A minibinder against a bacterial DUF1064 protein

Our starting design was an 88-residue minibinder that laid two helices and a short strand against a bacterial DUF1064 domain-containing protein. All structures and binding effects here were model predictions, and experiments might show otherwise.

Target sequence: MKAKGYKRTRCEKRVMSKCADRVVRTYNAIESKYAEKLQENPDVKEFRCQVLLEGLEIGEYCSDFVATKVDGDLLVRECVYRKHLTKPMTAKLLDASRGYWLRRGVTDWGIVVDKKKENANGEEPTA

Starting binder: MAKKKKKKSEKALEAQEALSNYLEEMRRYLEELEELKEEKKSGGSMSKSEIKKLIKEYKKEMKKVREKLLKALGDDSYIANYKYKKKQ

Predicted starting complex, target first:
Amino acid sequence: MKAKGYKRTRCEKRVMSKCADRVVRTYNAIESKYAEKLQENPDVKEFRCQVLLEGLEIGEYCSDFVATKVDGDLLVRECVYRKHLTKPMTAKLLDASRGYWLRRGVTDWGIVVDKKKENANGEEPTA
Amino acid sequence: MAKKKKKKSEKALEAQEALSNYLEEMRRYLEELEELKEEKKSGGSMSKSEIKKLIKEYKKEMKKVREKLLKALGDDSYIANYKYKKKQ
Repeated sequence: MKAKGYKRTRCEKRVMSKCADRVVRTYNAIESKYAEKLQENPDVKEFRCQVLLEGLEIGEYCSDFVATKVDGDLLVRECVYRKHLTKPMTAKLLDASRGYWLRRGVTDWGIVVDKKKENANGEEPTA
Repeated sequence: MAKKKKKKSEKALEAQEALSNYLEEMRRYLEELEELKEEKKSGGSMSKSEIKKLIKEYKKEMKKVREKLLKALGDDSYIANYKYKKKQ
């Protein structure tokens, strides 16, 4: 668990008209940037953050963004750091999310990653 | 048609495919690893040496799969849609 108690301003709060809860609470740069993308996306009518997925065998998991598109279909995006894509557990969680939403008829499922650069997450060409 | 900047549309399609492959291959390898763990515990038809070798190979392949995804994502923040294949 990240040091969530380290600061009380880790959560960035922003008012966005397309957010169903009105106030978007984001906990990292990926989420903050993508919330802006959703707000600006003409195909998005409304979105919600941190949507709990019920009944997953792997345990509790929240999808980072679930949006209702103007055509009525749902859109799901999981924000994931590039460095976590190297972890098998990350693949299991993403696959569980994808399966969960597919079973509910959601096919517009994808990921959003942090920018890759020596300053994005410190992942230099160290291989 | 792939009009506009060909590189941009081609890059997006490549990333979508890489994400699909990542999820499918990782699932397959993780399922195989779980089966190997069960065989190691219960004493199946494979020797412990054979099991260790396969586990090592699967972990190598999983590394390759994730590297392909990371390469296809490139340097920018990326959004890749997983495209569900039509059922058979």

The binder's helices covered the target's Leu85, Pro88, Ala91 and Leu94, and its Arg27 formed a salt bridge with target Asp95. The strand and the loop before it paired, backbone to backbone, with target Trp109, Ile111 and Val113.

The first candidate had tyrosine in place of Leu23, on the first helix, and was predicted to underperform its parent, the best design so far. Leucine had rested against target Leu94, Asp95 and Trp109. Tyrosine reached only Asp95 and Arg98, and the binder's strand lost hydrogen bonds to target Arg77 and Arg98. The ring was probably too bulky for this hydrophobic spot.

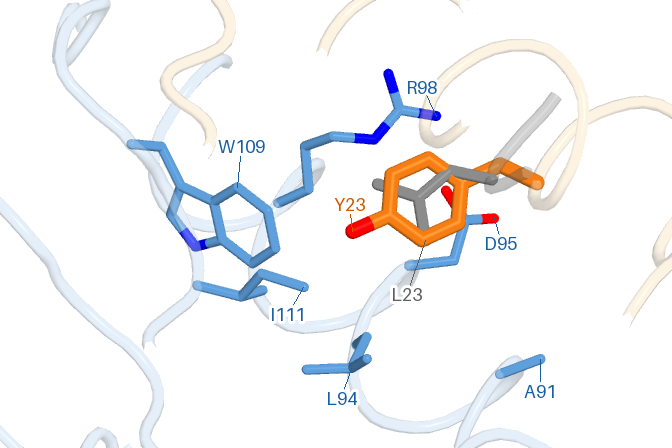
Tyrosine (orange) in place of Leu23 (gray), with target residues including Leu94, Asp95, Arg98 and Trp109 in blue. Here and below, any dashes link polar atoms that lie close in one sampled model; the discussion ignores those that don't recur across predictions.

With tryptophan in place of Leu23, predicted affinity went sharply down. No reliable bound arrangement emerged, so there were no new contacts to read, but a still larger ring faring still worse suggested limited room.

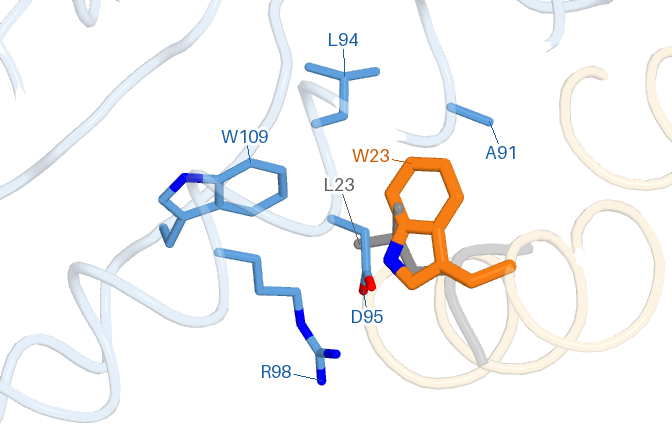
Tryptophan in place of Leu23, near target Leu94, Asp95 and Trp109.

Next came proline in place of Lys8, methionine in place of Leu23 and glutamate in place of Asn81, which, per the model, probably lowered affinity. Position 8, in the first helix, had no lasting contact either way. Methionine kept leucine's partners and added target Arg98, while glutamate, on the strand, turned a hydrogen bond with target Arg77 into a salt bridge. However, the loop before the strand lost hydrogen bonds to target Arg82, Val113 and Lys116. No single replacement could be blamed.

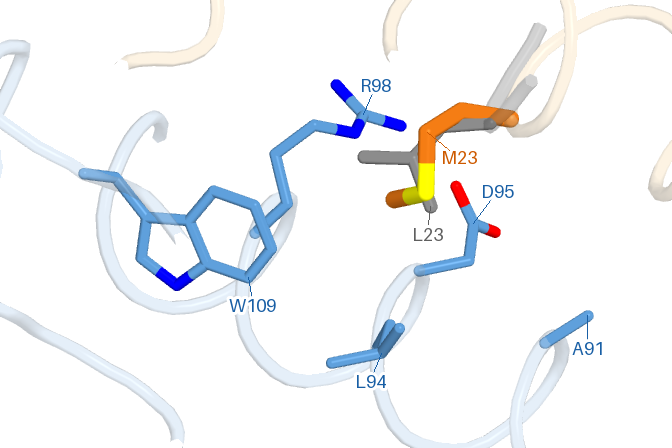
Methionine in place of Leu23, near target Leu94, Arg98 and Trp109.

Valine in place of Tyr22, isoleucine in place of Leu23 and leucine in place of Ala80 had a strongly negative computed effect on binding. The binder could not be placed with confidence. In the parent, Tyr22 had lain against target Leu85 and hydrogen-bonded to its backbone, and Ala80 had paired with target Ile111. Valine lacked tyrosine's reach and hydroxyl, one possible cause among several.

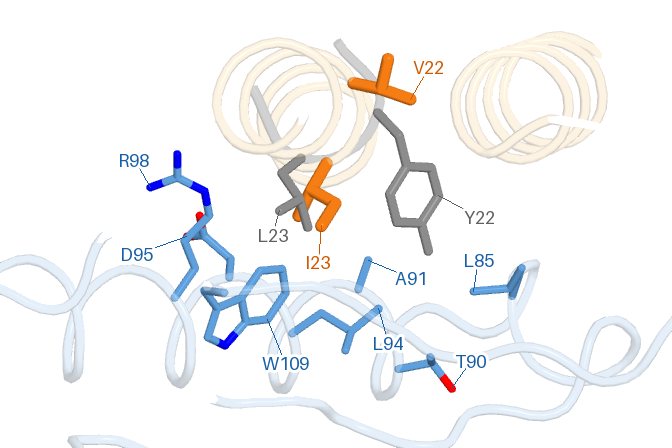
Valine in place of Tyr22 and isoleucine in place of Leu23, near target Leu85, Leu94 and Trp109.

A candidate with serine in place of Arg66, arginine in place of Leu70 and lysine in place of Leu73 fell far short of the parent in the predictions, yielding no trustworthy complex. The old residues, on the second helix and following loop, had covered target Arg82, Leu85, Thr86 and Val113. New positive charges near that arginine may have been repelled.

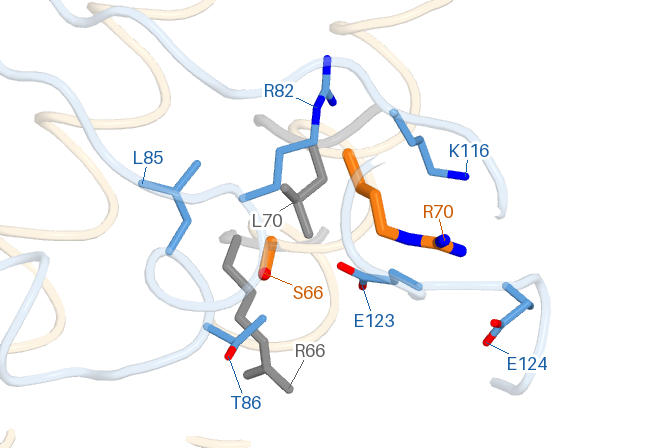
Serine in place of Arg66 and arginine in place of Leu70, laid onto the parent's pose near target Arg82, Leu85 and Thr86.

With histidine in place of Tyr22 and methionine in place of both Leu73 and Tyr84, expected affinity dropped steeply. The parent had used these positions to touch target Leu85, Val113 and Leu102, respectively. Without a dependable structure, the cause stayed unresolved.

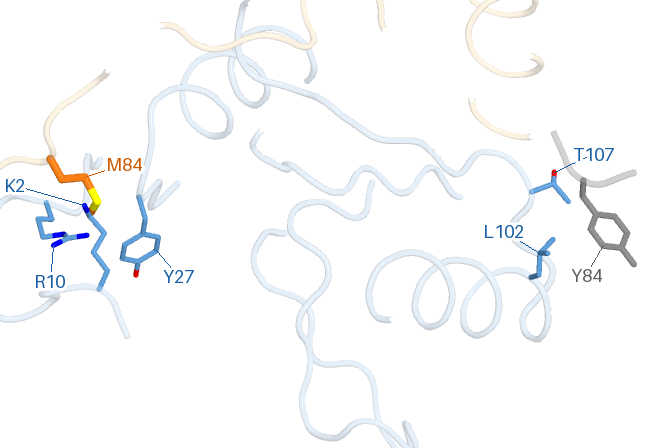
Methionine in place of Tyr84, laid onto the parent's pose near target Leu102 and Thr107.

Tyrosine in place of Ile79, on the strand, probably left affinity unchanged, according to the model. The ring kept contact with target Tyr34 and Val112 but not Arg77, and binder Ser77 lost a hydrogen bond to target Val113. This site apparently had room for an aromatic group without rewarding it, and the starting design remained the parent.

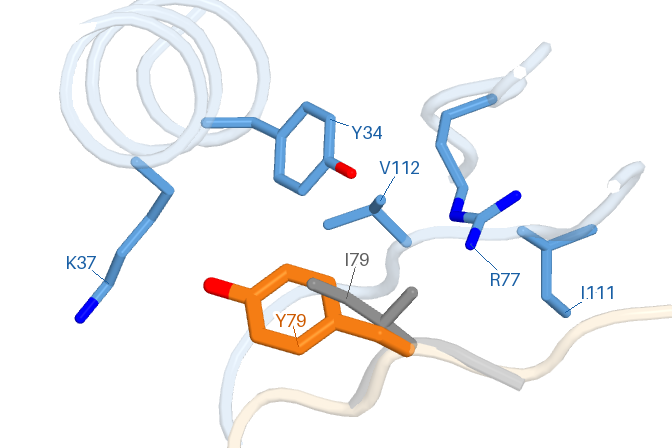
Tyrosine in place of Ile79, near target Tyr34, Arg77 and Val112.

The predicted effect of valine in place of Leu30, on the first helix, was strongly positive. Valine touched the same target residues, Pro88 and Lys92, and the differences lay around it. Binder Glu34 gained a salt bridge to target Lys92, Met26 reached target Thr86, and Leu23 reached target Arg98, although Tyr22 and Ser77 each gave up some contact. The shorter side chain may have let the helix settle closer. This candidate became the parent.

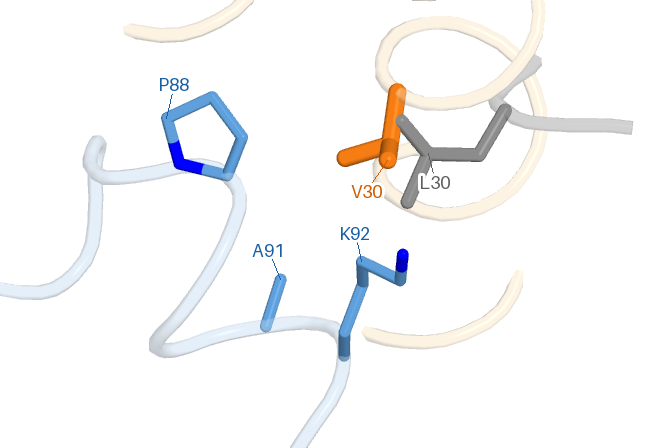
Valine in place of Leu30, near target Pro88, Ala91 and Lys92.

Proline in place of Lys8, lysine in place of Arg27 and serine in place of Arg66 gave a candidate predicted to roughly match the parent. Position 8 stayed off the interface, lysine only grazed target Asp95 where arginine had formed a salt bridge, and serine still met target Leu85 and Thr86. New packing against target Pro88 and Ala91 may have offset the losses. The set was not kept.

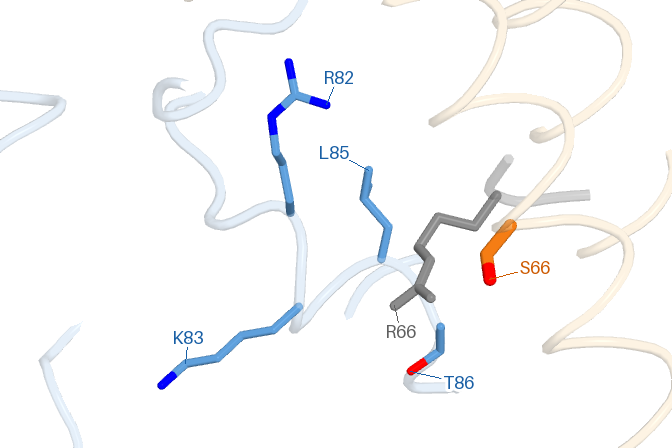
Serine in place of Arg66, near target Leu85 and Thr86.

With only glutamate in place of Asn81, computed affinity stayed flat. In this parent the asparagine had no steady partner, whereas glutamate formed a salt bridge with target Arg77. Ion pairs often barely repay the cost of displacing water, which may have applied here. The parent stood.

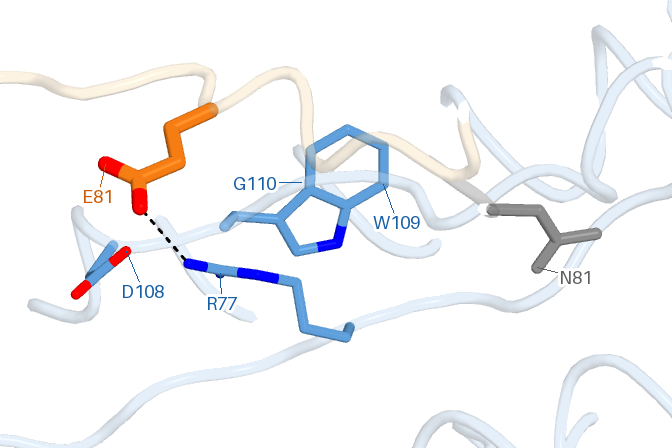
Glutamate in place of Asn81, near target Arg77, with the parent laid onto the new pose.

Glycine in place of both Lys40 and Tyr78, along with glutamate in place of Asn81, probably lowered affinity a great deal, by the model's account. Position 40, in the first helix, remained out of contact. Tyr78 had only brushed the target, while glycine there bonded to the backbone of target Lys115, and Glu81 engaged target Tyr34, Arg77 and Val112. These gains did not explain the result; perhaps the glycines made helix and loop too flexible.

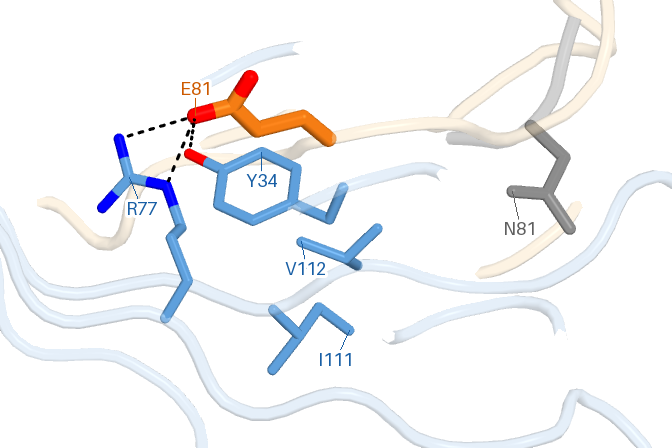
Glutamate in place of Asn81, near target Tyr34, Arg77 and Val112, with the parent laid onto the new pose.

The modelled effect of glutamate in place of Leu73, in the loop, was neutral. Leucine had leaned on target Val113, while glutamate found no stable partner, and some packing elsewhere disappeared. The leucine's contact seemed dispensable, but the parent stayed as it was.

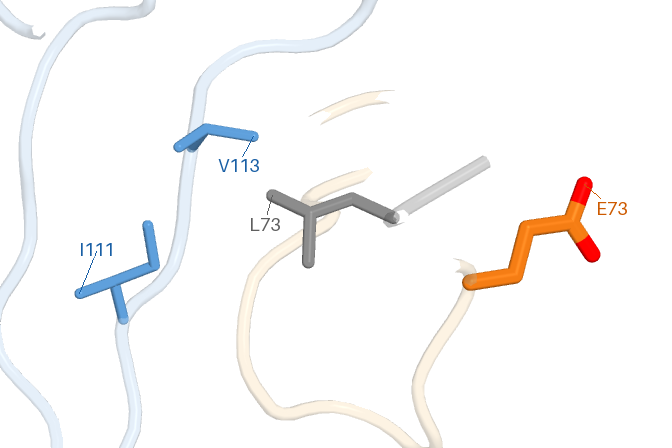
Glutamate in place of Leu73, near target Ile111 and Val113.

A candidate with glutamate in place of each of Leu73, Tyr78 and Asn81 was predicted to outperform the parent. The binder shifted on the target. Position 73 traded target Val113 for a salt bridge with Arg82 and contact with Lys115. The formerly loose position 78 settled against target Lys33, and Glu81 bonded to target Tyr34 and Arg77. Binder Ala80 now paired with the backbone of target Val113. Acidic side chains plausibly suited this basic surface. Two of the replacements had been neutral alone and Glu78 was never isolated, so the credit went to the set, which was carried forward.

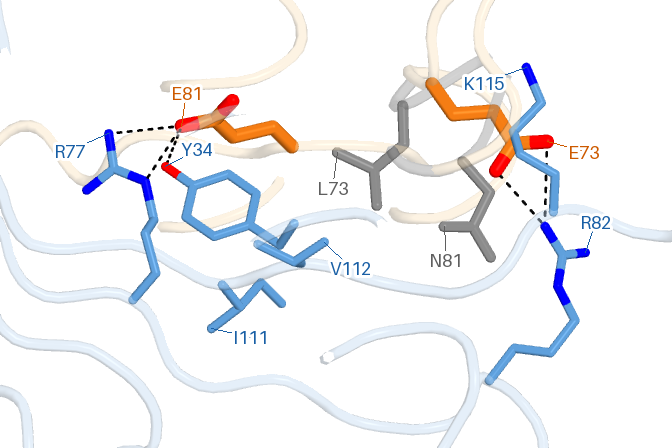
Glutamate in place of Leu73 and Asn81, near target Tyr34, Arg77, Arg82 and Lys115, with the parent laid onto the new pose.

With methionine in place of Leu23 on this new parent, predicted affinity held level. Methionine kept target Leu94 and Trp109 and added Asp95 and Arg98, while binder Lys86 let go of target Leu102. A flexible hydrophobic chain seemed to fit where rings had not, but leucine was retained.

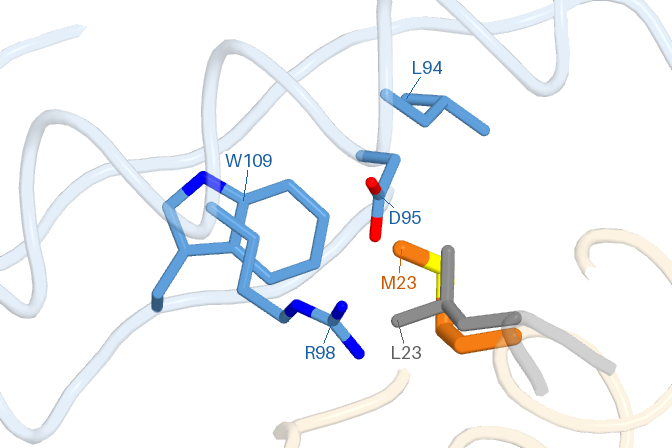
Methionine in place of Leu23, near target Leu94, Asp95, Arg98 and Trp109.

Proline in place of Ser77, the model suggested, probably did not alter affinity. Both residues merely skimmed target Lys115 from the loop, so this side chain likely contributed little. Serine stayed.

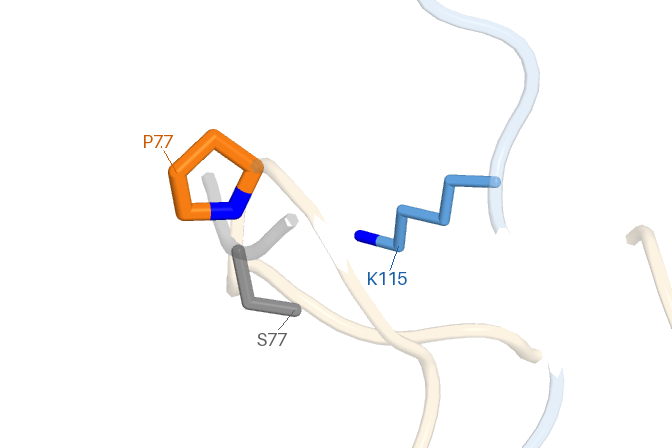
Proline in place of Ser77, near target Lys115.

Asparagine in place of Tyr22, glycine in place of Asp75 and phenylalanine in place of Tyr84 had a strongly negative predicted effect. The binder moved, and none of the new residues held a contact. Asp75 had scarcely touched the target, but Tyr22 had gripped target Leu85, and Tyr84, just past the strand, had hydrogen-bonded to target Arg98 while lying against Leu102 and Trp109. Losing both tyrosines was a plausible cause, though the replacements were not separated.

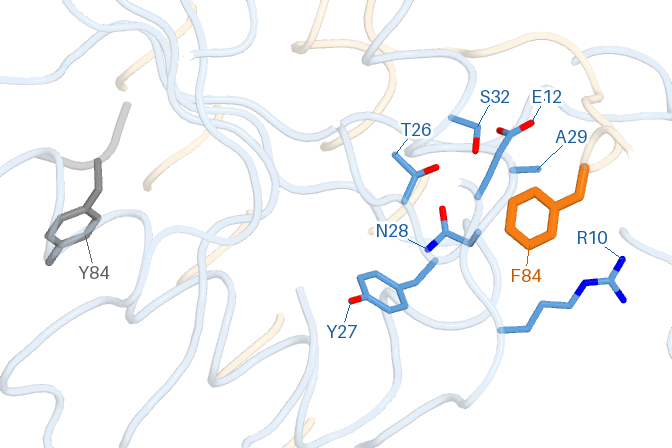
Phenylalanine in place of Tyr84, with target Arg10, Tyr27 and Asn28 drawn and the parent laid onto the new pose.

The best design overall therefore carried Val30, Glu73, Glu78 and Glu81. It was predicted to bind far better than the start, with a confidently modelled interface.

Final binder: MAKKKKKKSEKALEAQEALSNYLEEMRRYVEELEELKEEKKSGGSMSKSEIKKLIKEYKKEMKKVREKLLKAEGDDSEIAEYKYKKKQ

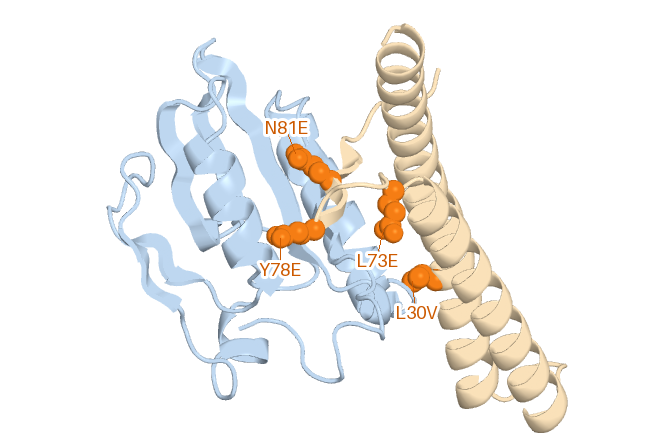
The final complex, with the target pale blue, the binder pale orange and side chains that differ from the start as orange spheres.

So what did this target want? On the binder's helices, the predictions favored a hydrophobic face: Leu19 on target Ile111, leucine or methionine at 23 on target Leu94 and Trp109, and Tyr22, Met26, Met62 and Leu69 around target Leu85, Pro88 and Ala91. Compact valine at 30 gave the only gain traced to a single replacement. Alongside, Arg27 and Glu34 met the opposite charges of target Asp95 and Lys92.

Along the loop and strand, the predictions favored glutamates at 73, 78 and 81 together, facing target Arg82, Lys33 and Arg77, with isoleucine or tyrosine at 79 against target Tyr34 and Val112. Binder Ala80, Tyr82 and Tyr84 paired with the backbone of target Val113, Ile111 and Trp109, a register shifted by two residues from the start.

The predictions argued against large aromatic rings at binder position 23. Less certainly, because these changes came in groups, they also argued against replacing Tyr22, putting positive charges at 70 and 73, and putting glycines at 40 and 78.